Engineer: The target is a TadE-like protein from Frankiaceae: MLLVVIQFALWAHASHVAASAARGGADAARVYGAAPTAGDDAARLILAQLGGTVLTGTGVQLDRRPETVTVTVTGNAVSLLPGISLPVTGHATGTLERPTP
The starting nanobody, numbered sequentially along the chain, is: QVQLQESGGGLVQAGGSLRLSCAASGTTYIVVISGWYRQAPGKQREWVAGINFYGKIEYADFVKGRFTISRDNAKNTVFLQMNSLKPEDTAVYYCNRLIYRGGRVYIPWGKGTQVTVSS

The two are predicted to dock like this:
Amino acid sequence: MLLVVIQFALWAHASHVAASAARGGADAARVYGAAPTAGDDAARLILAQLGGTVLTGTGVQLDRRPETVTVTVTGNAVSLLPGISLPVTGHATGTLERPTP
Amino acid sequence: QVQLQESGGGLVQAGGSLRLSCAASGTTYIVVISGWYRQAPGKQREWVAGINFYGKIEYADFVKGRFTISRDNAKNTVFLQMNSLKPEDTAVYYCNRLIYRGGRVYIPWGKGTQVTVSS
Repeated sequence: MLLVVIQFALWAHASHVAASAARGGADAARVYGAAPTAGDDAARLILAQLGGTVLTGTGVQLDRRPETVTVTVTGNAVSLLPGISLPVTGHATGTLERPTP
Repeated sequence: QVQLQESGGGLVQAGGSLRLSCAASGTTYIVVISGWYRQAPGKQREWVAGINFYGKIEYADFVKGRFTISRDNAKNTVFLQMNSLKPEDTAVYYCNRLIYRGGRVYIPWGKGTQVTVSS
């Protein structure tokens, strides 16, 4: 039905936005010498720029390990059906940039 | 293709000022974050300042109010005003940007401009 197709498109777009925000956050956070908040700022700006009407209840979490950083973006896709929650998650891992020898 | 070019570097006496510019060329894109970095000889590259899409500005602690980042969106240019320069500020200064284009994230870097502060 037309409603199901539209709902899938909204969910797919929200999932893409979450994944893009996670990738952007990881790309920013992995830069050697980056500000401590660079990953969070990048992810949240990407969410605001791309996801304004398709995502709600967004969260950004960074997990920094000795050699990697993982950014997880969570949220809910806008639902055409009242009372239904459509969670989406995006995550991306970047290898921490090393100083040039 | 986005290309960044720094300018405004040079030799200056301690206590002097320089204004660096980072001009971007290329097609239209969304700039999420613009940043300034520096790398002194024998040292690792370090972040200096950044300005995000909403205009929120952050500085590294060593800046201590001496540098000011700003931007001119009409000219697609970001500036770093450096005042009260010290010999330890001597480095190659780079700019970068985190951009969205075609649904992808890119982080282009400039080629760098030399800043030398003599005592």

Analyst: Every structure and outcome here is computed, and none is measured.

Engineer: What happens with the binder's Ile30 to Leu, Asn52 to Arg and Gly103 to Asp?

Analyst: That design underperforms the starting one in silico. Originally, Ile30 in CDR1 rests on target Gln49, Asn52 in CDR2 meets target Leu45, and Gly103 in CDR3 grazes target His16 and Ser20. The variant has no reliable placement, and no single mutation can be blamed.

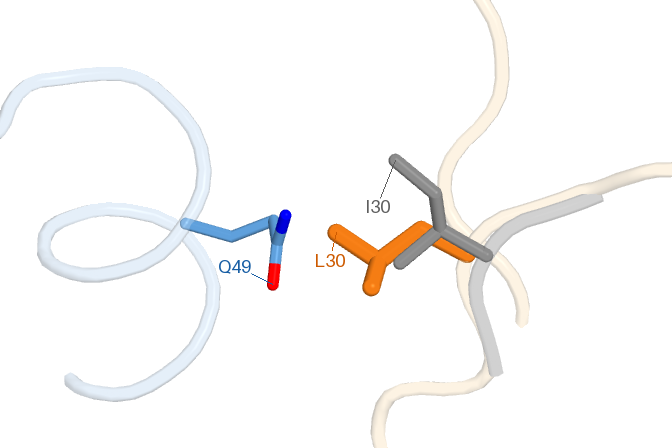
Ile30 to Leu near target Gln49, overlaid on the earlier pose, with the old side chain gray, the new orange and target residues blue. Each close-up shows one of several predicted models, with close polar atoms joined by dashes; the text follows the consensus of the predictions, so the two can differ.

Engineer: And Asn52 to Ile with Tyr100 to Asn?

Analyst: The pair underperforms in silico. Tyr100 in CDR3 lies against target Ser20, Ile46 and Leu50. A small polar Asn might cover that largely greasy patch poorly, but the new pose is uncertain.

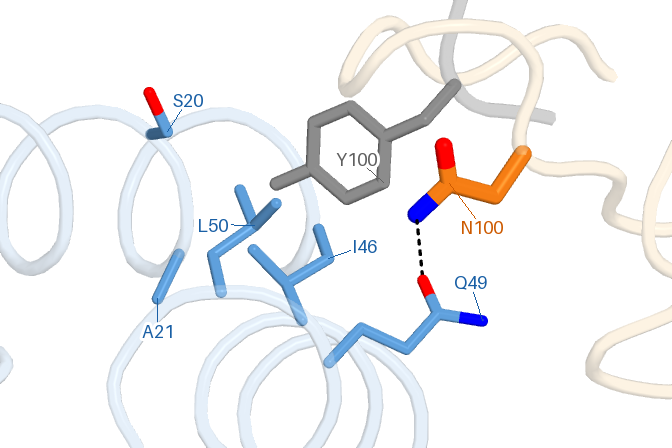
Tyr100 to Asn, with target Ser20, Ile46 and Leu50.

Engineer: Suppose Asn52 to Ile comes with Tyr100 to Trp?

Analyst: It also underperforms in silico, without a dependable pose. Keeping a ring at binder position 100 is not enough, so the shared Ile52 may contribute.

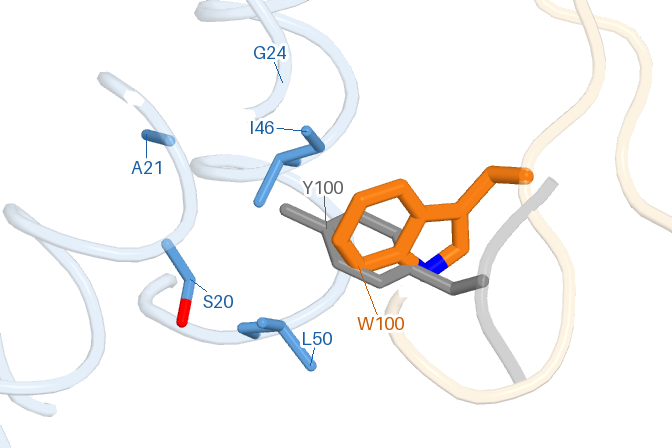
Tyr100 to Trp, with target Gly24, Ile46 and Leu50.

Engineer: What about Asn52 to Leu alone?

Analyst: In silico, it underperforms, so this mutation costs something by itself. Pairing Leu with target Leu45 sounds reasonable, yet no clear pose emerges. The site may need Asn's size or polarity.

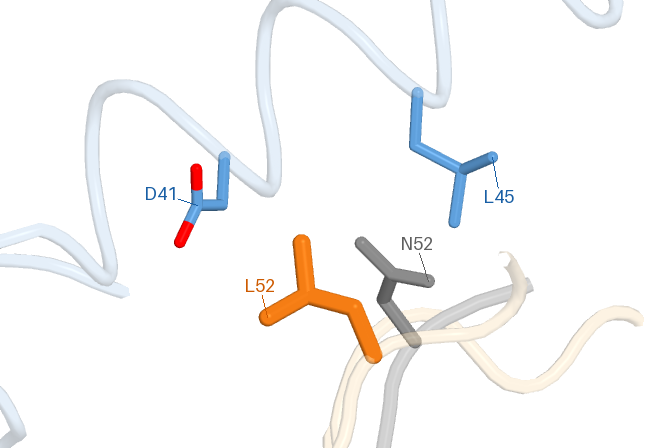
Asn52 to Leu, with target Asp41 and Leu45.

Engineer: How does Tyr54 to Asn fare?

Analyst: It outperforms the starting design in silico and becomes the current lead. This CDR2 ring leans on target Leu45, whereas Asn makes no lasting contact. Removing it may let neighbors settle differently: binder Asn52 now hydrogen-bonds to target Asp41.

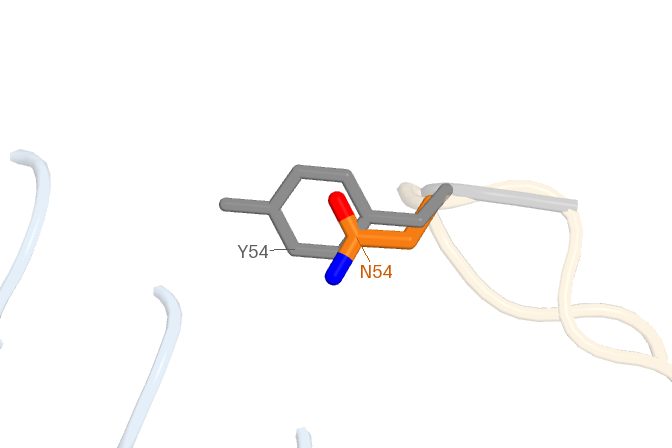
Tyr54 to Asn, with the old binder overlaid on the new pose.

Engineer: What do Ile33 to Lys, Asn52 to Tyr and Tyr100 to Trp do?

Analyst: They underperform the current lead by a wide margin in silico. In the lead, CDR1's Ile33 touches target Ala35, Ala38 and Asp41, and Tyr100 covers target Leu45 and Ile46. Larger side chains may crowd these sites or disrupt Asn52's hydrogen bond, though no trustworthy pose shows it.

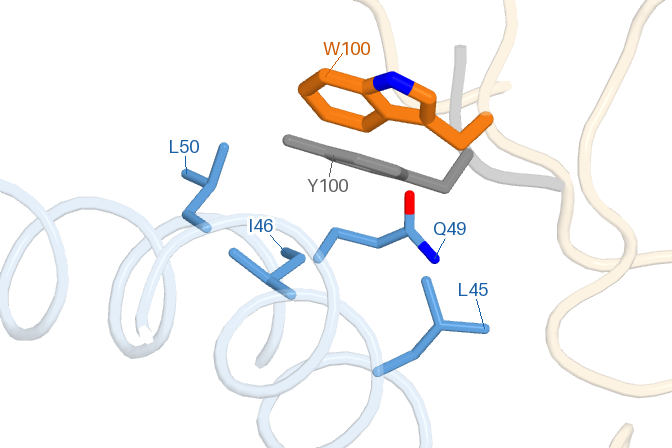
Tyr100 to Trp, overlaid on the earlier pose near target Leu45 and Ile46.

Engineer: And Ile33 to Asn, Asn52 to Lys and Tyr100 to Gln?

Analyst: This set underperforms badly in silico, with no settled placement. Lys could in principle pair with target Asp41, but two hydrophobic contacts become polar at once, which may outweigh any attraction.

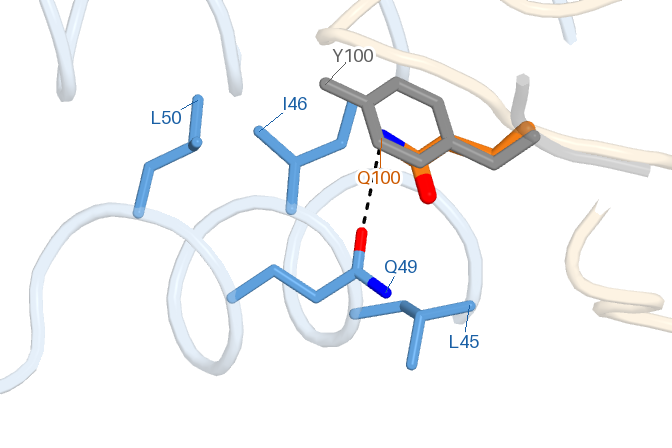
Tyr100 to Gln, with target Leu45, Ile46 and Leu50.

Engineer: What comes of Lys56 to Asn with Val105 to Ile?

Analyst: The design outperforms the current lead in silico, and both mutations carry forward. Binder position 56 in CDR2 has no stable contact either way. In CDR3, Val105 reaches only target Gly24, while Ile adds Asp27 and Ala28. Its extra carbon plausibly fills room over the helix's small residues, though it is not tested alone.

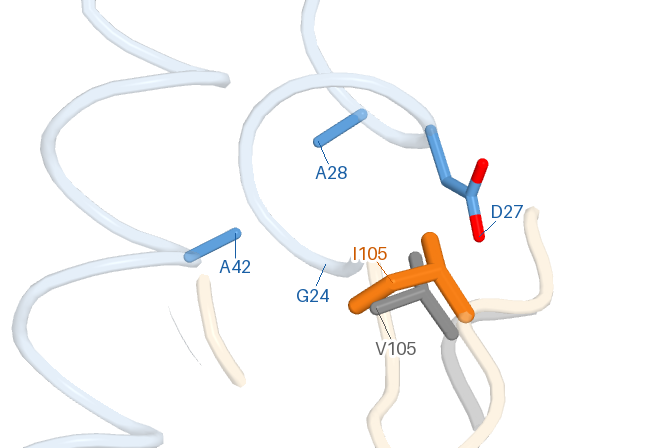
Val105 to Ile, with target Gly24, Asp27 and Ala28.

Engineer: How about Ile30 to Ser, Phe53 to Trp and Ile105 to Pro?

Analyst: Together they underperform in silico. Ser30 trades packing on target Leu45 and Gln49 for a hydrogen bond to Gln49. Trp53 in CDR2 adds target Ala48 and a bond to Asp41's backbone, and Pro105 shifts from target Gly24 toward Val31. Meanwhile, binder Ile33 loses its packing and binder Gln44 loses its bond to target Tyr32. The gains apparently fail to repay the losses.

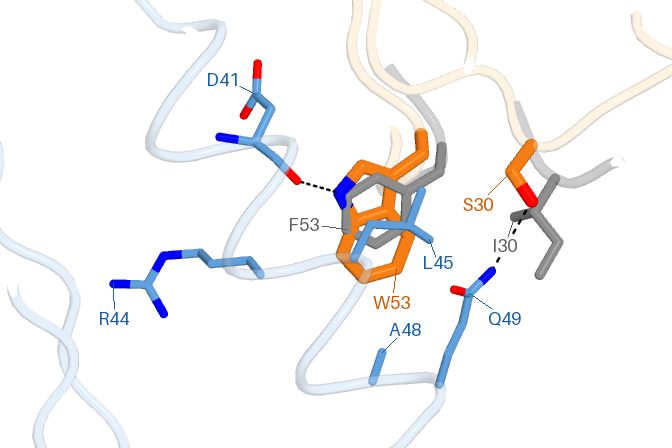
Phe53 to Trp and Ile30 to Ser, with target Asp41, Leu45, Ala48 and Gln49.

Engineer: What follows from Phe53 to Tyr, Leu98 to Asn and Tyr100 to Ile?

Analyst: The combination underperforms in silico. Tyr53 drops target Arg44, while Ile100 keeps target Leu45 and Ile46. Leu98 in CDR3 sits against target Ala28 and Ala38, which Asn hardly reaches, so lost nonpolar packing may matter. Binder Tyr37 also loses its bond to target Gly33's backbone.

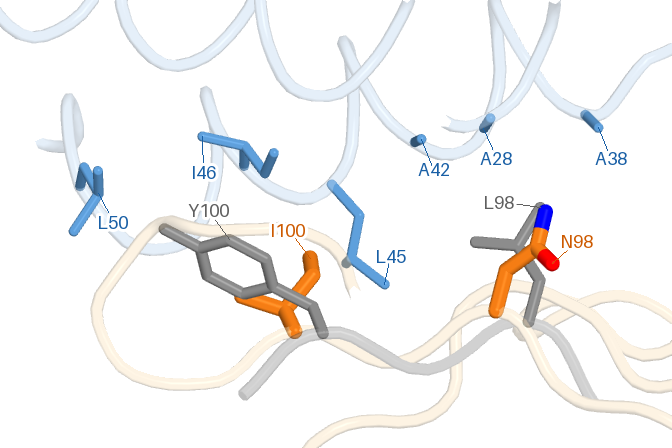
Tyr100 to Ile and Leu98 to Asn, with target Ala28, Ala38, Leu45 and Ile46.

Engineer: And Val32 to Ile, Ile33 to Tyr and Tyr100 to Phe?

Analyst: In silico, they underperform heavily, and the pose is unresolved. Val32 in CDR1 nestles against target Asp41, Ala42 and Leu45, beside Ile33. Enlarging both may overcrowd that helix face, but the three effects cannot be separated.

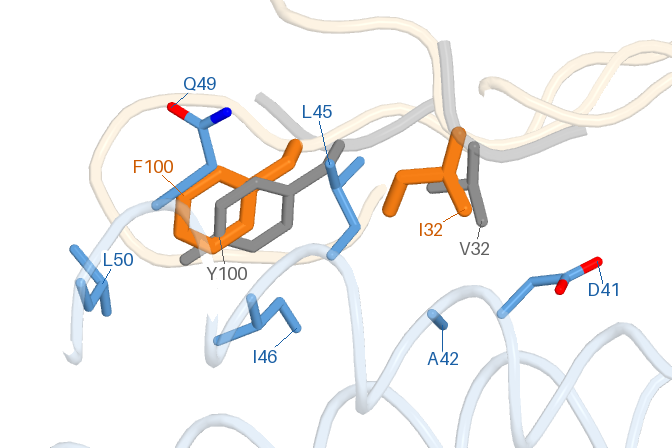
Val32 to Ile and Tyr100 to Phe, with target Ala42, Leu45 and Ile46.

Engineer: What does Ile33 to Gln do alone?

Analyst: It ties with the current lead in silico and is not kept. Gln still touches target Ala38 and replaces packing on Asp41 with a hydrogen bond, seemingly an even exchange.

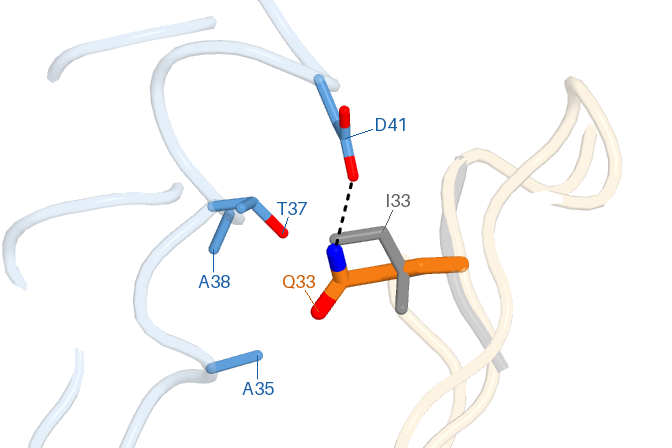
Ile33 to Gln, with target Ala38 and Asp41.

Engineer: What about Val32 to Phe, Leu98 to Phe and Tyr100 to His?

Analyst: That design underperforms by a long way in silico and yields no credible pose. Val32 and Leu98 both meet target alanines, where rigid rings may not fit, and His offers a more polar face to target Leu45 and Ile46.

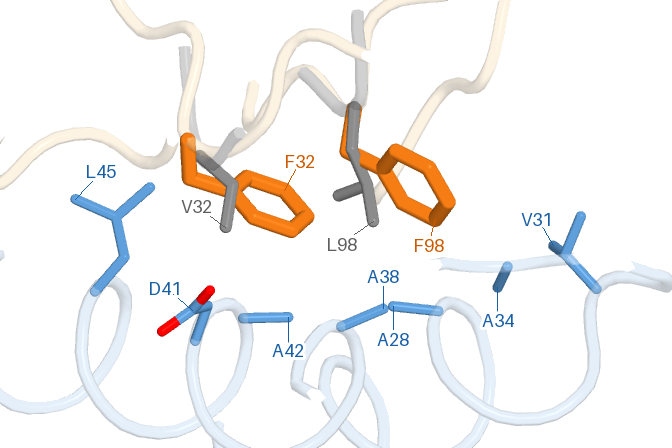
Val32 to Phe and Leu98 to Phe, with target Ala28, Ala38 and Ala42.

Engineer: And Tyr100 to Thr by itself?

Analyst: It underperforms in silico. Tyr covers target Leu45 and Ile46, whereas Thr only brushes Ile46. This suggests the position needs enough nonpolar reach to span the patch.

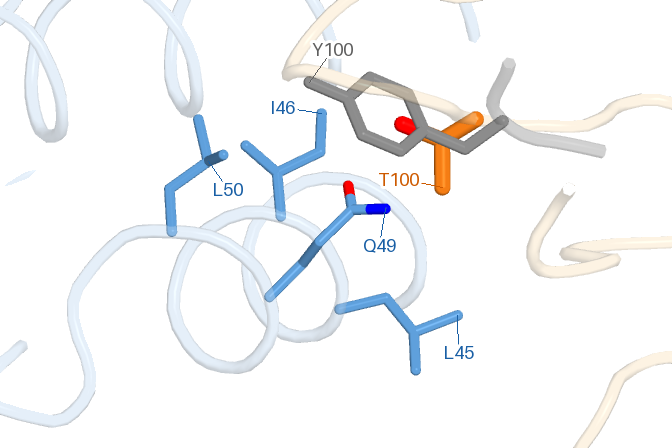
Tyr100 to Thr, with target Leu45 and Ile46.

Engineer: How do Ile33 to Gln, Leu98 to Ile and Tyr100 to Phe fare together?

Analyst: They outperform the current lead in silico, and all carry forward. Gln33 hydrogen-bonds to target Thr37 and Asp41. Ile98 retains target Ala28 and Ala38, and Phe100 retains Leu45 and Ile46, so Tyr's hydroxyl seems dispensable. In the framework, Tyr37 swaps its bond to target Gly33 for packing on Gly33 and Ala34, and Arg45 bonds to target Tyr32's backbone. Since Gln33 alone ties, the gain probably involves the other mutations or the combination.

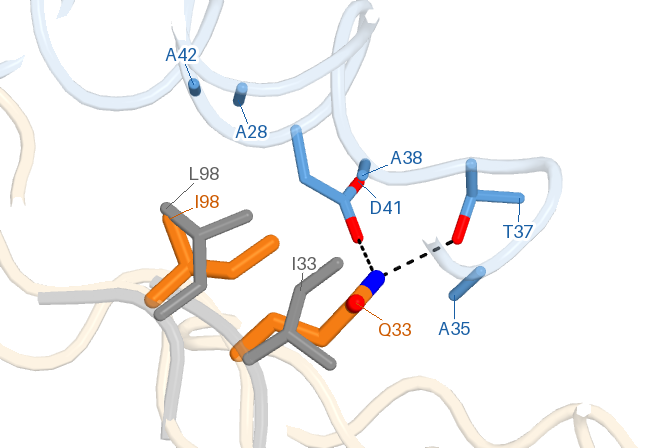
Ile33 to Gln and Leu98 to Ile, with target Ala28, Thr37, Ala38 and Asp41.

Engineer: What happens with Ile57 to Pro, Glu58 to Phe and Arg101 to Leu?

Analyst: This design outperforms the current lead in silico and replaces it. Binder positions 57 and 101 make no steady contact before or after. In CDR2, Phe58 reaches target Ala35, where Glu has no lasting partner. The pose shifts: binder Gln33 leaves target Thr37 to bond with the backbone of Gly33 and Ala35, and binder Val32 releases target Asp41 and Leu45. A closer fit to the target's loop may explain the gain, but no mutation is isolated.

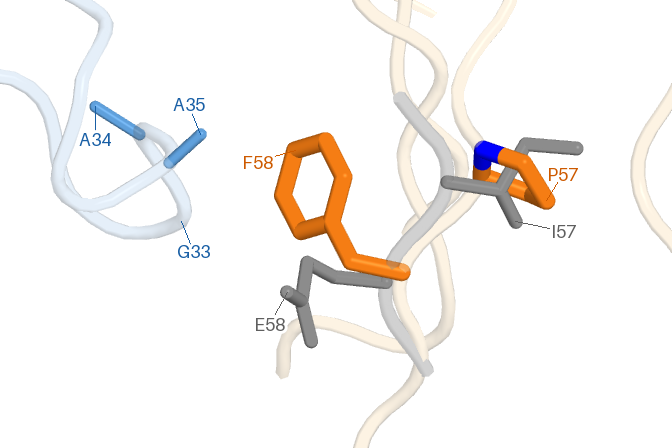
Glu58 to Phe and Ile57 to Pro near target Gly33, Ala34 and Ala35, with the old binder overlaid on the new pose.

Engineer: Which design is best overall?

Analyst: That one, which far outperforms the start in silico and has a confidently predicted interface: QVQLQESGGGLVQAGGSLRLSCAASGTTYIVVQSGWYRQAPGKQREWVAGINFNGNPFYADFVKGRFTISRDNAKNTVFLQMNSLKPEDTAVYYCNRIIFLGGRIYIPWGKGTQVTVSS

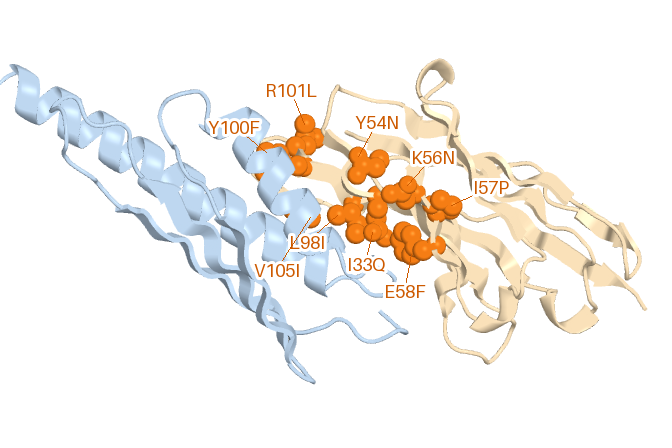
The final complex, with the target pale blue, the binder pale orange and side chains that differ from the start as orange spheres.

Engineer: So what does this target want from a binder?

Analyst: The predictions favor nonpolar cover on its helices. Binder Ile30 and Phe53 cover target Leu45, Phe100 meets Ile46, and medium aliphatic side chains suit the smaller residues: binder Val32 on target Ala42, Ile98 on Ala28 and Val31, and Ile105 on Gly24 and Asp27.

At the target's loop, they favor backbone hydrogen bonds flanked by rings. Binder Gln33 bonds to target Gly33 and Ala35, framework Tyr37 and Trp47 engage target Tyr32, and Phe58 rests on target Ala35.

They also favor keeping binder Asn52 and having Asn rather than Tyr at 54, and they disfavor a short polar residue at 100. Rings at binder positions 32, 33 or 98 look risky too, though that evidence comes only from combined mutations.